# A minibinder against a phage tail assembly protein

The target is a phage tail assembly protein from Pseudomonadota, possibly a single domain of it.

Target sequence: MNQTHSQQIIAGHITVQLRQATTFNGVLRDSLTLRAPLVRDIRNAQRLTSDETEREMQLFASLAEVSVAELEGMAWRDYRRLQEAYFRLAADDDTGAGPTAPIAATAG

Starting minibinder, 88 residues: SEFARELRRMEREYFRLLQELERSEGPPSEEQRREFRRALRRAKRFLRRLERSDDEEARDLRMMAKMLIRHLRRRLFEFFGEREDAAQ

A model of the two together, with the target as the first chain:
């Protein structure tokens, strides 16, 4: 039987479980939460650097409200899980809450 | 806008392709290889359309399209051994 994963999209956010706990904002965490990107997030990442890899890290840092230096401290496999979660979040319906949970119901 | 909707459809397709790979019991199939290649070509054409447009929205979406392209290339390399197209 498939395990229930904590990577569900809830109110436009997705939480990534980390296999290797990492310190964010002074606290050791075994998870990290991304919000859906705003236009402002994208523009800020583009303005800060011309390097495509650095732009991705700047975007993720903004979406998770952490620093790039903290992301650089993640295990590689956990960073890849973060990338996959981003694309899952980006692939969600236009409501930003998932196909079965309209925004009005989740904002309630 | 039409650009944002088209990008979302491509991102949705990419996510579905990844899920199919994860559910496969054997090595990735030739059909899956072709699906990823088509997705990559489609994303590259889309980026060129964004780059030709003067719209602020198109400019904002270029980064997301570039991210999708980079990840498609990575998956083609990781799962099928394909190197990046030299005509880049």
């Amino acid at each position: 039987m498939n395990q229930t994963h904590s990577q569900q999209i809830i109110a436009g956010h997705i939480t990534v479980q980390l296999r290797q706990a990492t310190t964010f904002n002074g606290v050791l965490r075994d998870s990290l939460t991304l919000r859906a990107p705003l236009v402002r997030d994208i523009r800020n990442a583009q303005r800060l650097t011309s390097d495509e890899t650095e732009r991705e890290m700047q975007l993720f840092a903004s979406l998770a409200e952490v620093s790039v230096a903290e992301l650089e401290g993640m295990a590689w496999r956990d960073y890849r899980r973060l990338q996959e979660a981003y694309f899952r979040l980006a692939a969600d319906d236009d409501t930003g809450a998932g196909p079965t949970a309209p925004i009005a119901a989740t904002a309630g | 806008s039409e650009f944002a909707r088209e990008l979302r459809r491509m991102e949705r397709e990419y996510f579905r392709l990844l899920q199919e790979l994860e559910r496969s019991e054997g090595p990735p199939s030739e059909e899956q290889r072709r699906e990823f290649r088509r997705a990559l070509r489609r994303a590259k054409r889309f980026l060129r359309r964004l780059e030709r447009s003067d719209d602020e929205e198109a400019r904002d979406l270029r980064m997301m399209a570039k991210m999708l392209i980079r990840h498609l290339r990575r998956r083609l390399f990781e799962f099928f051994g394909e190197r990046e197209d030299a005509a880049q």

The site is helical, mixing hydrophobic target residues (I42, L59, F60, Y86, F87) with charged ones (R43, E52, E56, R80, E84). The binder meets it with helices 1 and 3. All structures and binding effects here are computed estimates that still need experimental testing.

Each trial makes substitutions in the binder's current lead, initially the starting design, and is compared with it.

## Peripheral and charged contacts

Trial 1 is R12N/R59K. Binder R12 lies against target A91 and hydrogen-bonds to its backbone, while binder R59 grazes target Q46. The variant's complex is predicted to be looser than the lead's. No reliable binding mode emerges; asparagine may be too short to replace arginine.

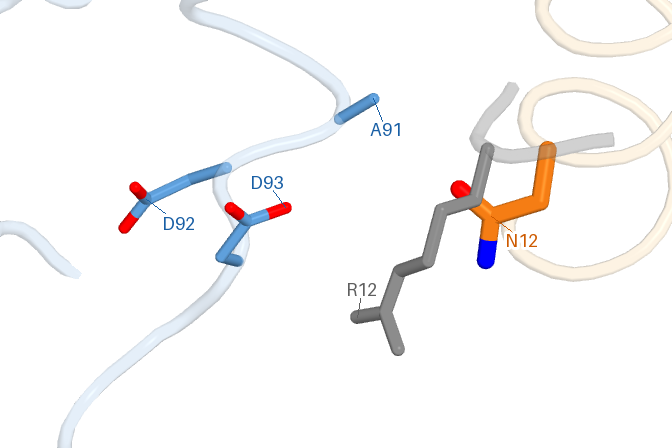
R12N near target A91, D92 and D93, with the old side chain gray, the new one orange and target residues blue. Dashes in these pictures mark polar contacts in a single prediction; the text goes by what most predictions agree on, which may be fewer bonds.

Trial 2 is E11K/E56Q/K66T. Binder E11 brushes target A90 and A91, binder E56 forms a salt bridge with target R43, and binder K66 forms one with target E52. Predicted call: worse. The binder's placement is uncertain, and the three effects cannot be separated.

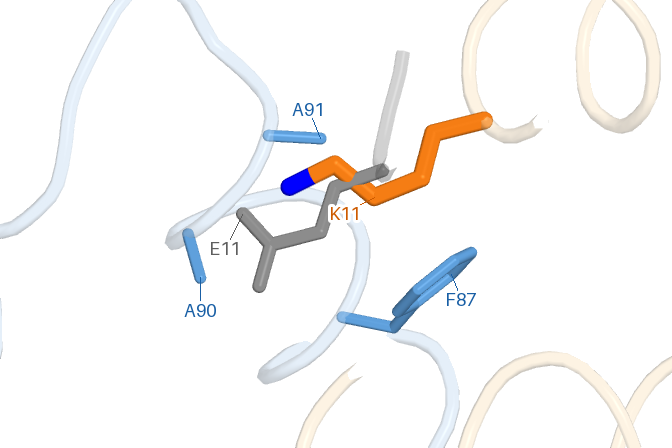
E11K near target F87, A90 and A91.

Trial 3 pairs E56Q, which removes the charge facing target R43, with E22K, where the binder's glutamate sits near the like-charged target E84. One would expect this variant to bind far more tightly, and it becomes the lead. Binder K22 now bridges to target E84, while binder Q56 only skims target R43. Turning repulsion into attraction plausibly explains the gain, though neither substitution is tested alone.

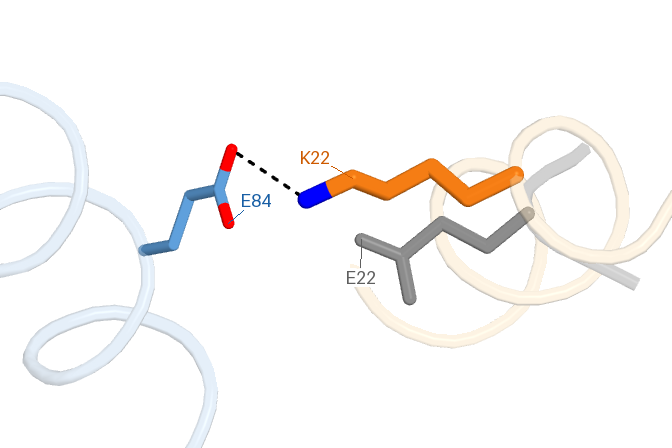
E22K beside target E84.

## The middle of helix 3 and nearby helix 1

Trial 4 is E11L/E57Y/M67R. In the lead, binder E11 rests on target F87, binder E57 has no lasting contact, and binder M67 nestles against target E56, Y86 and F87. The modelled complex is far looser, with no dependable pose. Placing a charge against the aromatic rings may be costly.

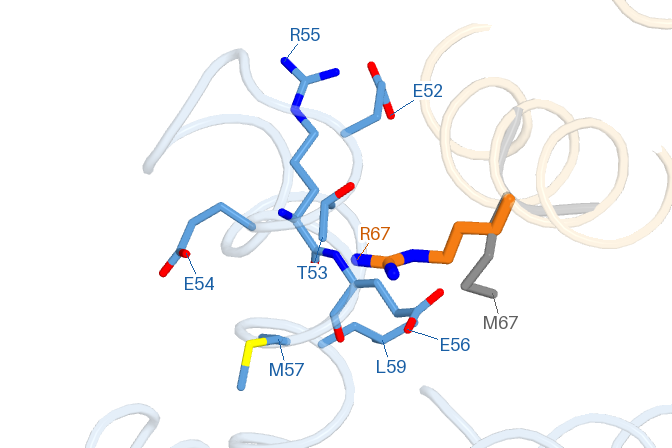
M67R overlaid on the lead's pose, with target residues including E52, E56 and L59.

Trial 5, E11A/R70V, shortens binder E11, next to target F87, and binder R70, which leans on target E52 and bridges to target E56. Computed call: much worse. The model cannot place the binder with confidence. Valine lacks the reach and charge to pair with these acids, which may contribute.

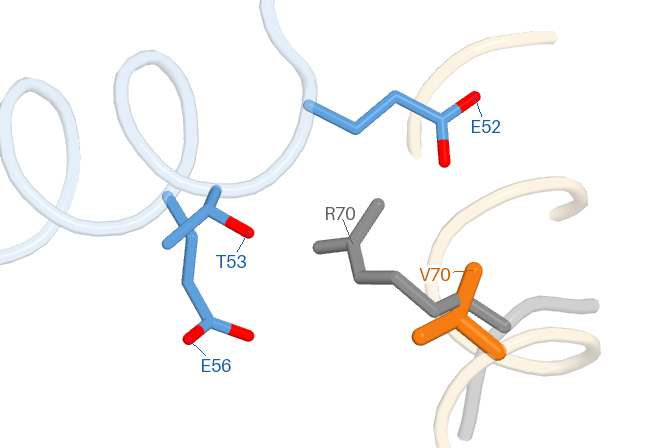
R70V near target E52, T53 and E56.

Trial 6 is F15Y/M63F/K66E. Binder F15 contacts target F87, R88 and A91; binder M63 sits among target I42, A45, Q46, R55 and L59; binder K66 pairs with target E52 but lies near target R55. One would expect about equally tight binding, so the lead stays. Binder Y15 loses target F87, binder F63 trades target I42 for E56, and binder E66 faces the like-charged target E52. Either these changes are tolerated or their effects cancel.

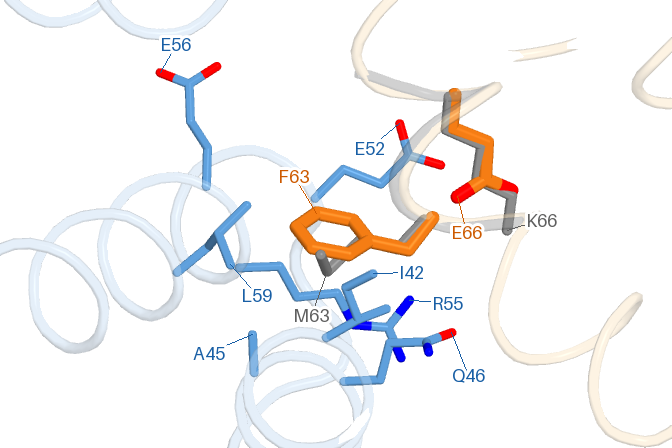
M63F and K66E among target residues including I42, E52, R55 and L59.

Trial 7 is R12M/L68F. Binder R12 touches target A91 and bridges to target D93, while binder L68 grazes target F87. The resulting complex is predicted to be much looser. Binder F68 gains contact with target F87, but M12 cannot keep the salt bridge. Binder Y14, K22 and H71 also lose interactions with target F87, E84 and E56, respectively, suggesting that the larger ring may disturb the fit.

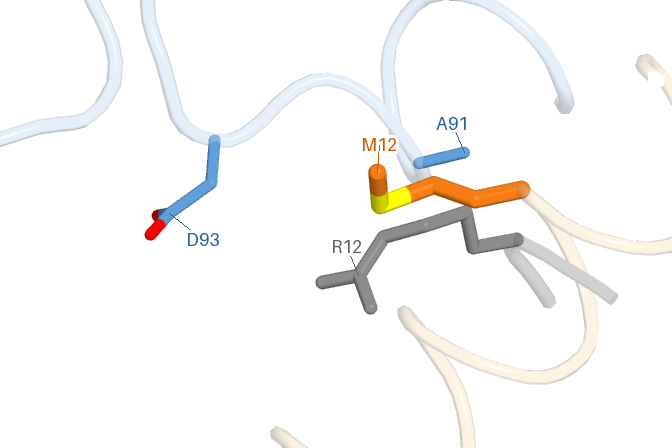
R12M near target A91 and D93.

Trial 8, E11D/M67E, alters binder E11, against target F87, and binder M67, against target E56, Y86 and F87. Predicted call: far worse. No trustworthy pose results. A carboxylate at binder position 67 would meet both aromatic rings and another acid, probably a poor match.

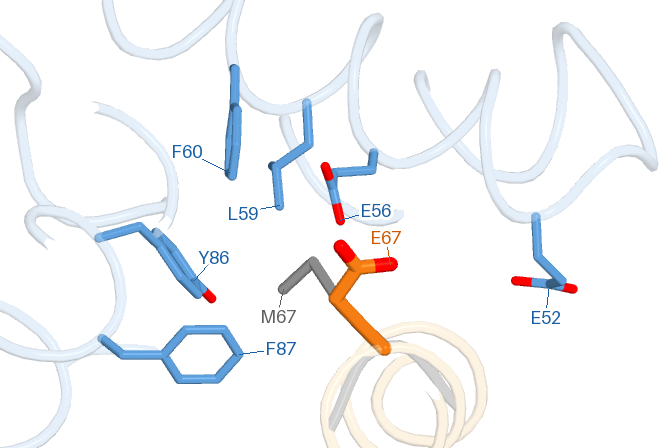
M67E overlaid on the lead's pose, with target residues including E56, F60, Y86 and F87.

## Around target F87 and Q46

Trial 9 is F15Y/R59K. Binder F15 lies along target F87, R88 and A91, and binder R59 brushes target Q46. One would expect tighter binding, and both substitutions carry forward. Binder Y15 keeps the ring's contacts, K59 makes a backbone hydrogen bond with target Q46, and binder M67 reaches target F60. These additions may explain the gain. Both substitutions appeared earlier without a benefit, so their partners seem to matter.

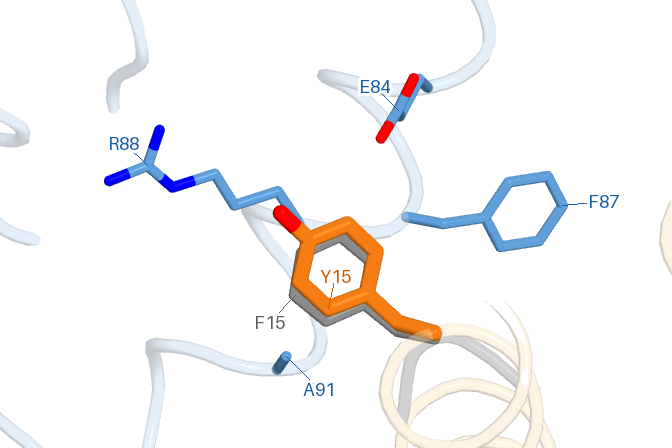
F15Y beside target E84, F87, R88 and A91.

Trial 10 is Q56E/L68A. Binder Q56 and L68 lightly touch target R43 and F87, respectively. The modelled complex is looser than the lead's. The restored binder glutamate does not recover its salt bridge, and A68 still just reaches target F87. Lost hydrophobic bulk could matter, but the contacts explain little.

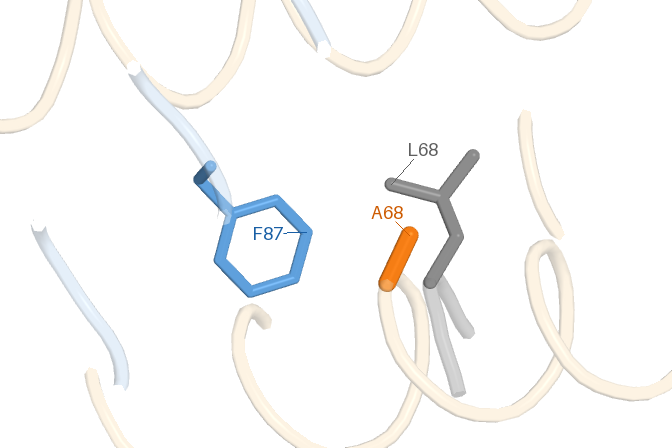
L68A near target F87.

Trial 11 is E11K/M63F. Binder E11 rests on target F87 and A90, and binder M63 occupies the patch around target I42 and L59. Computed call: far worse, with the pose unresolved. Because M63F was part of the neutral trial 6 and E11K of the unfavorable trial 2, the lysine is the likelier cause.

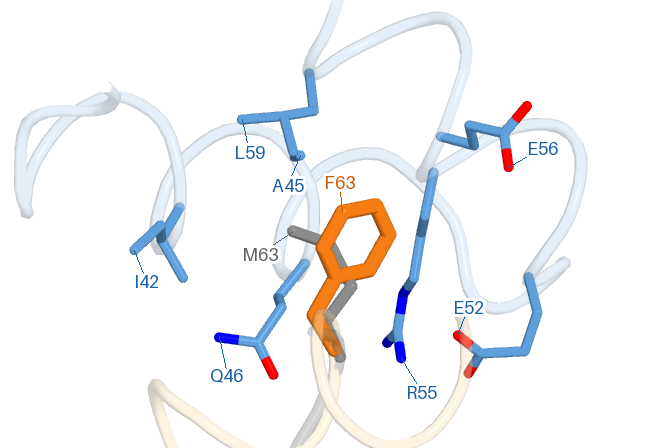
M63F overlaid on the lead's pose, with target residues including I42, Q46, R55 and L59.

Trial 12, E11S/Y14E, changes two binder residues that contact target F87, with E11 also touching target A90. One would expect much weaker binding. The binder shifts: S11 meets target A91, E14 finds no stable partner, and Y15 and H71 lose contacts. Removing the aromatic ring beside target F87 may unseat helix 1.

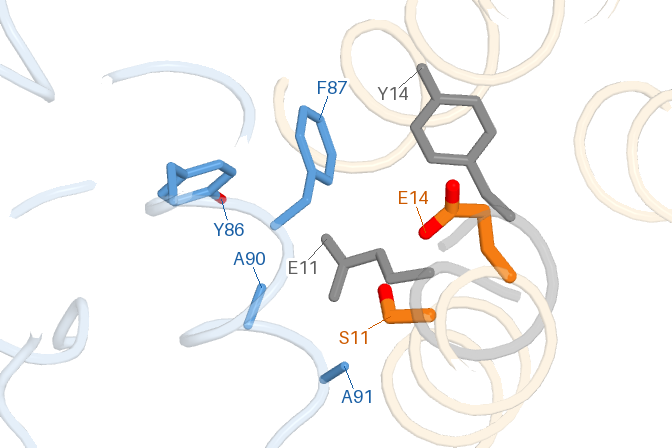
E11S and Y14E near target Y86, F87, A90 and A91.

Trial 13 is R8F/Y14Q. Binder R8 bridges to target D93, and binder Y14 lies against target F87. The complex is predicted to be far looser. Binder F8 touches target D93 without pairing charges, Q14 only skims target F87, and binder Y15 loses that residue too. This again suggests a need for the ring at position 14, though the lost salt bridge may share responsibility.

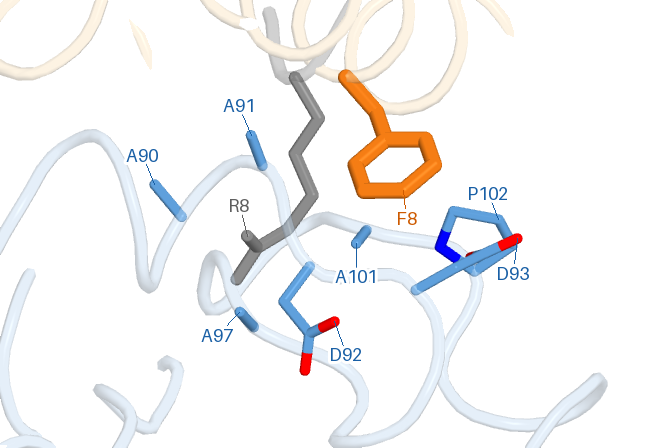
R8F near target residues including A90, A91 and D93.

## Between target I42 and E84

Trial 14 is L18N/H71I. Binder L18 leans on target E84; binder H71 hydrogen-bonds to target E56 and contacts target Q83 and F87. Predicted call: much worse. No convincing pose is found. Isoleucine cannot supply that hydrogen bond, and asparagine offers less nonpolar surface than leucine, so either could contribute.

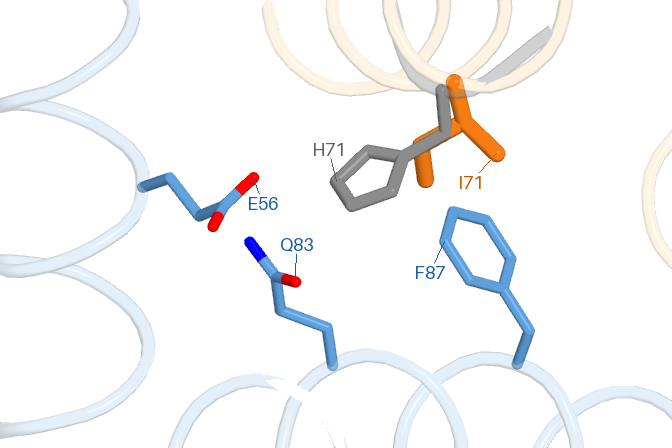
H71I overlaid on the lead's pose, with target E56, Q83 and F87.

Trial 15 is Y15R/R74Y. Binder Y15 covers target F87, R88 and A91, while binder R74 hydrogen-bonds to target Q83 near the like-charged R80. One would expect far weaker binding. The placement is unreliable, but an arginine at binder position 15 might repel target R88 as well as give up aromatic packing.

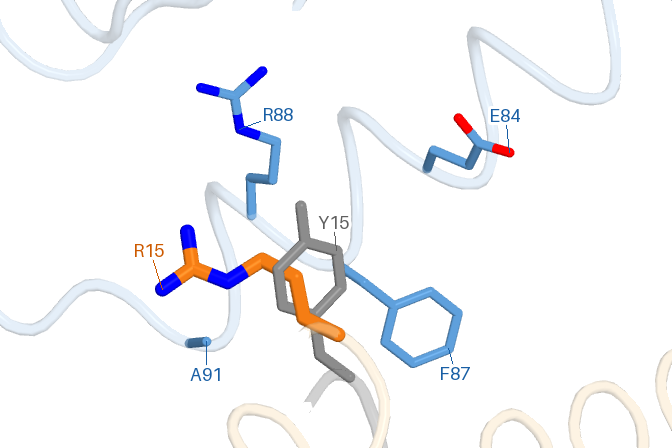
Y15R near target E84, F87, R88 and A91.

Trial 16 is E11S/Q19M/M64L. Binder E11 contacts target F87 and A90, binder Q19 hydrogen-bonds to target E84, and binder M64 touches target I42. The modelled complex is tighter, making this the lead. Binder S11 keeps target A90, M19 grazes target E84, L64 holds target I42, and binder M67 gains target F87. Snugger hydrophobic packing may outweigh the lost hydrogen bond. That E11S fits here also points toward Y14E as the problem in trial 12.

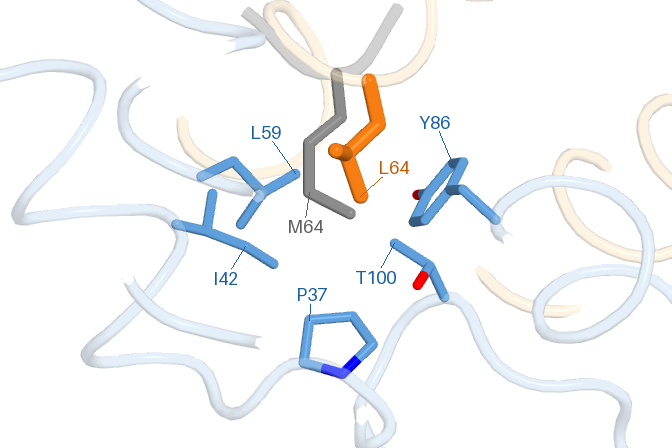
M64L among target residues including I42, L59 and Y86.

Trial 17 is M67S/R70K. Binder M67 contacts target E56, F60, Y86 and F87, and binder R70 lies along target E52 while bridging to target E56. Computed call: far worse, with no settled binding mode. Lysine keeps the charge, so shrinking methionine to serine seems the more damaging change.

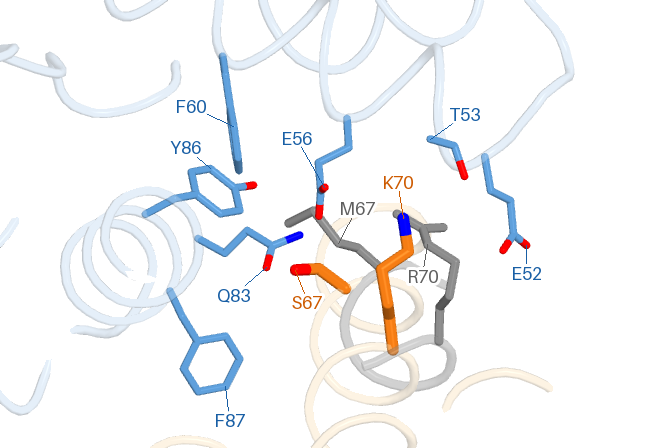
M67S and R70K with target residues including E52, E56, F60, Y86 and F87.

## What the target wants

The best design comes from trial 16 and carries E11S/F15Y/Q19M/E22K/E56Q/R59K/M64L. Its interface is modelled with confidence, and it is predicted to bind far better than the start.

Final sequence: SEFARELRRMSREYYRLLMELKRSEGPPSEEQRREFRRALRRAKRFLRRLERSDDQEAKDLRMLAKMLIRHLRRRLFEFFGEREDAAQ

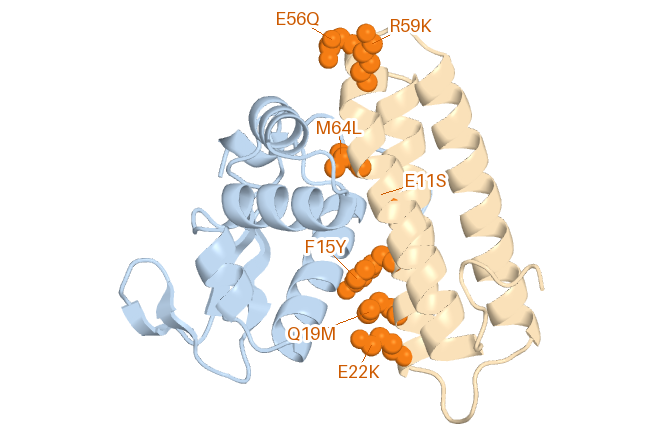
The final complex, with the target pale blue, the binder pale orange and side chains that differ from the start as orange spheres.

The predictions favor a hydrophobic center. Binder M63 and L64 cover the target's I42 patch, M67 reaches target F60, Y86 and F87, and binder Y14, Y15 and L68 surround target F87. Binder H71 adds packing and a hydrogen bond to target E56.

Around that center, they favor complementary charges: binder K22 opposite target E84, and binder R70 opposite target E56. Salt bridges from binder D60 to target R43 and binder E78 to target R80 persist but are untested. Not every bridge seems necessary, since binder position 56 does well with glutamine.

The predictions argue against charged or small polar residues at binder position 67, losing the rings at 14 or 15, and lysine at 11. They also favor keeping binder R12, L18 and L68. Every trial combines substitutions, so these preferences for individual positions remain inferences.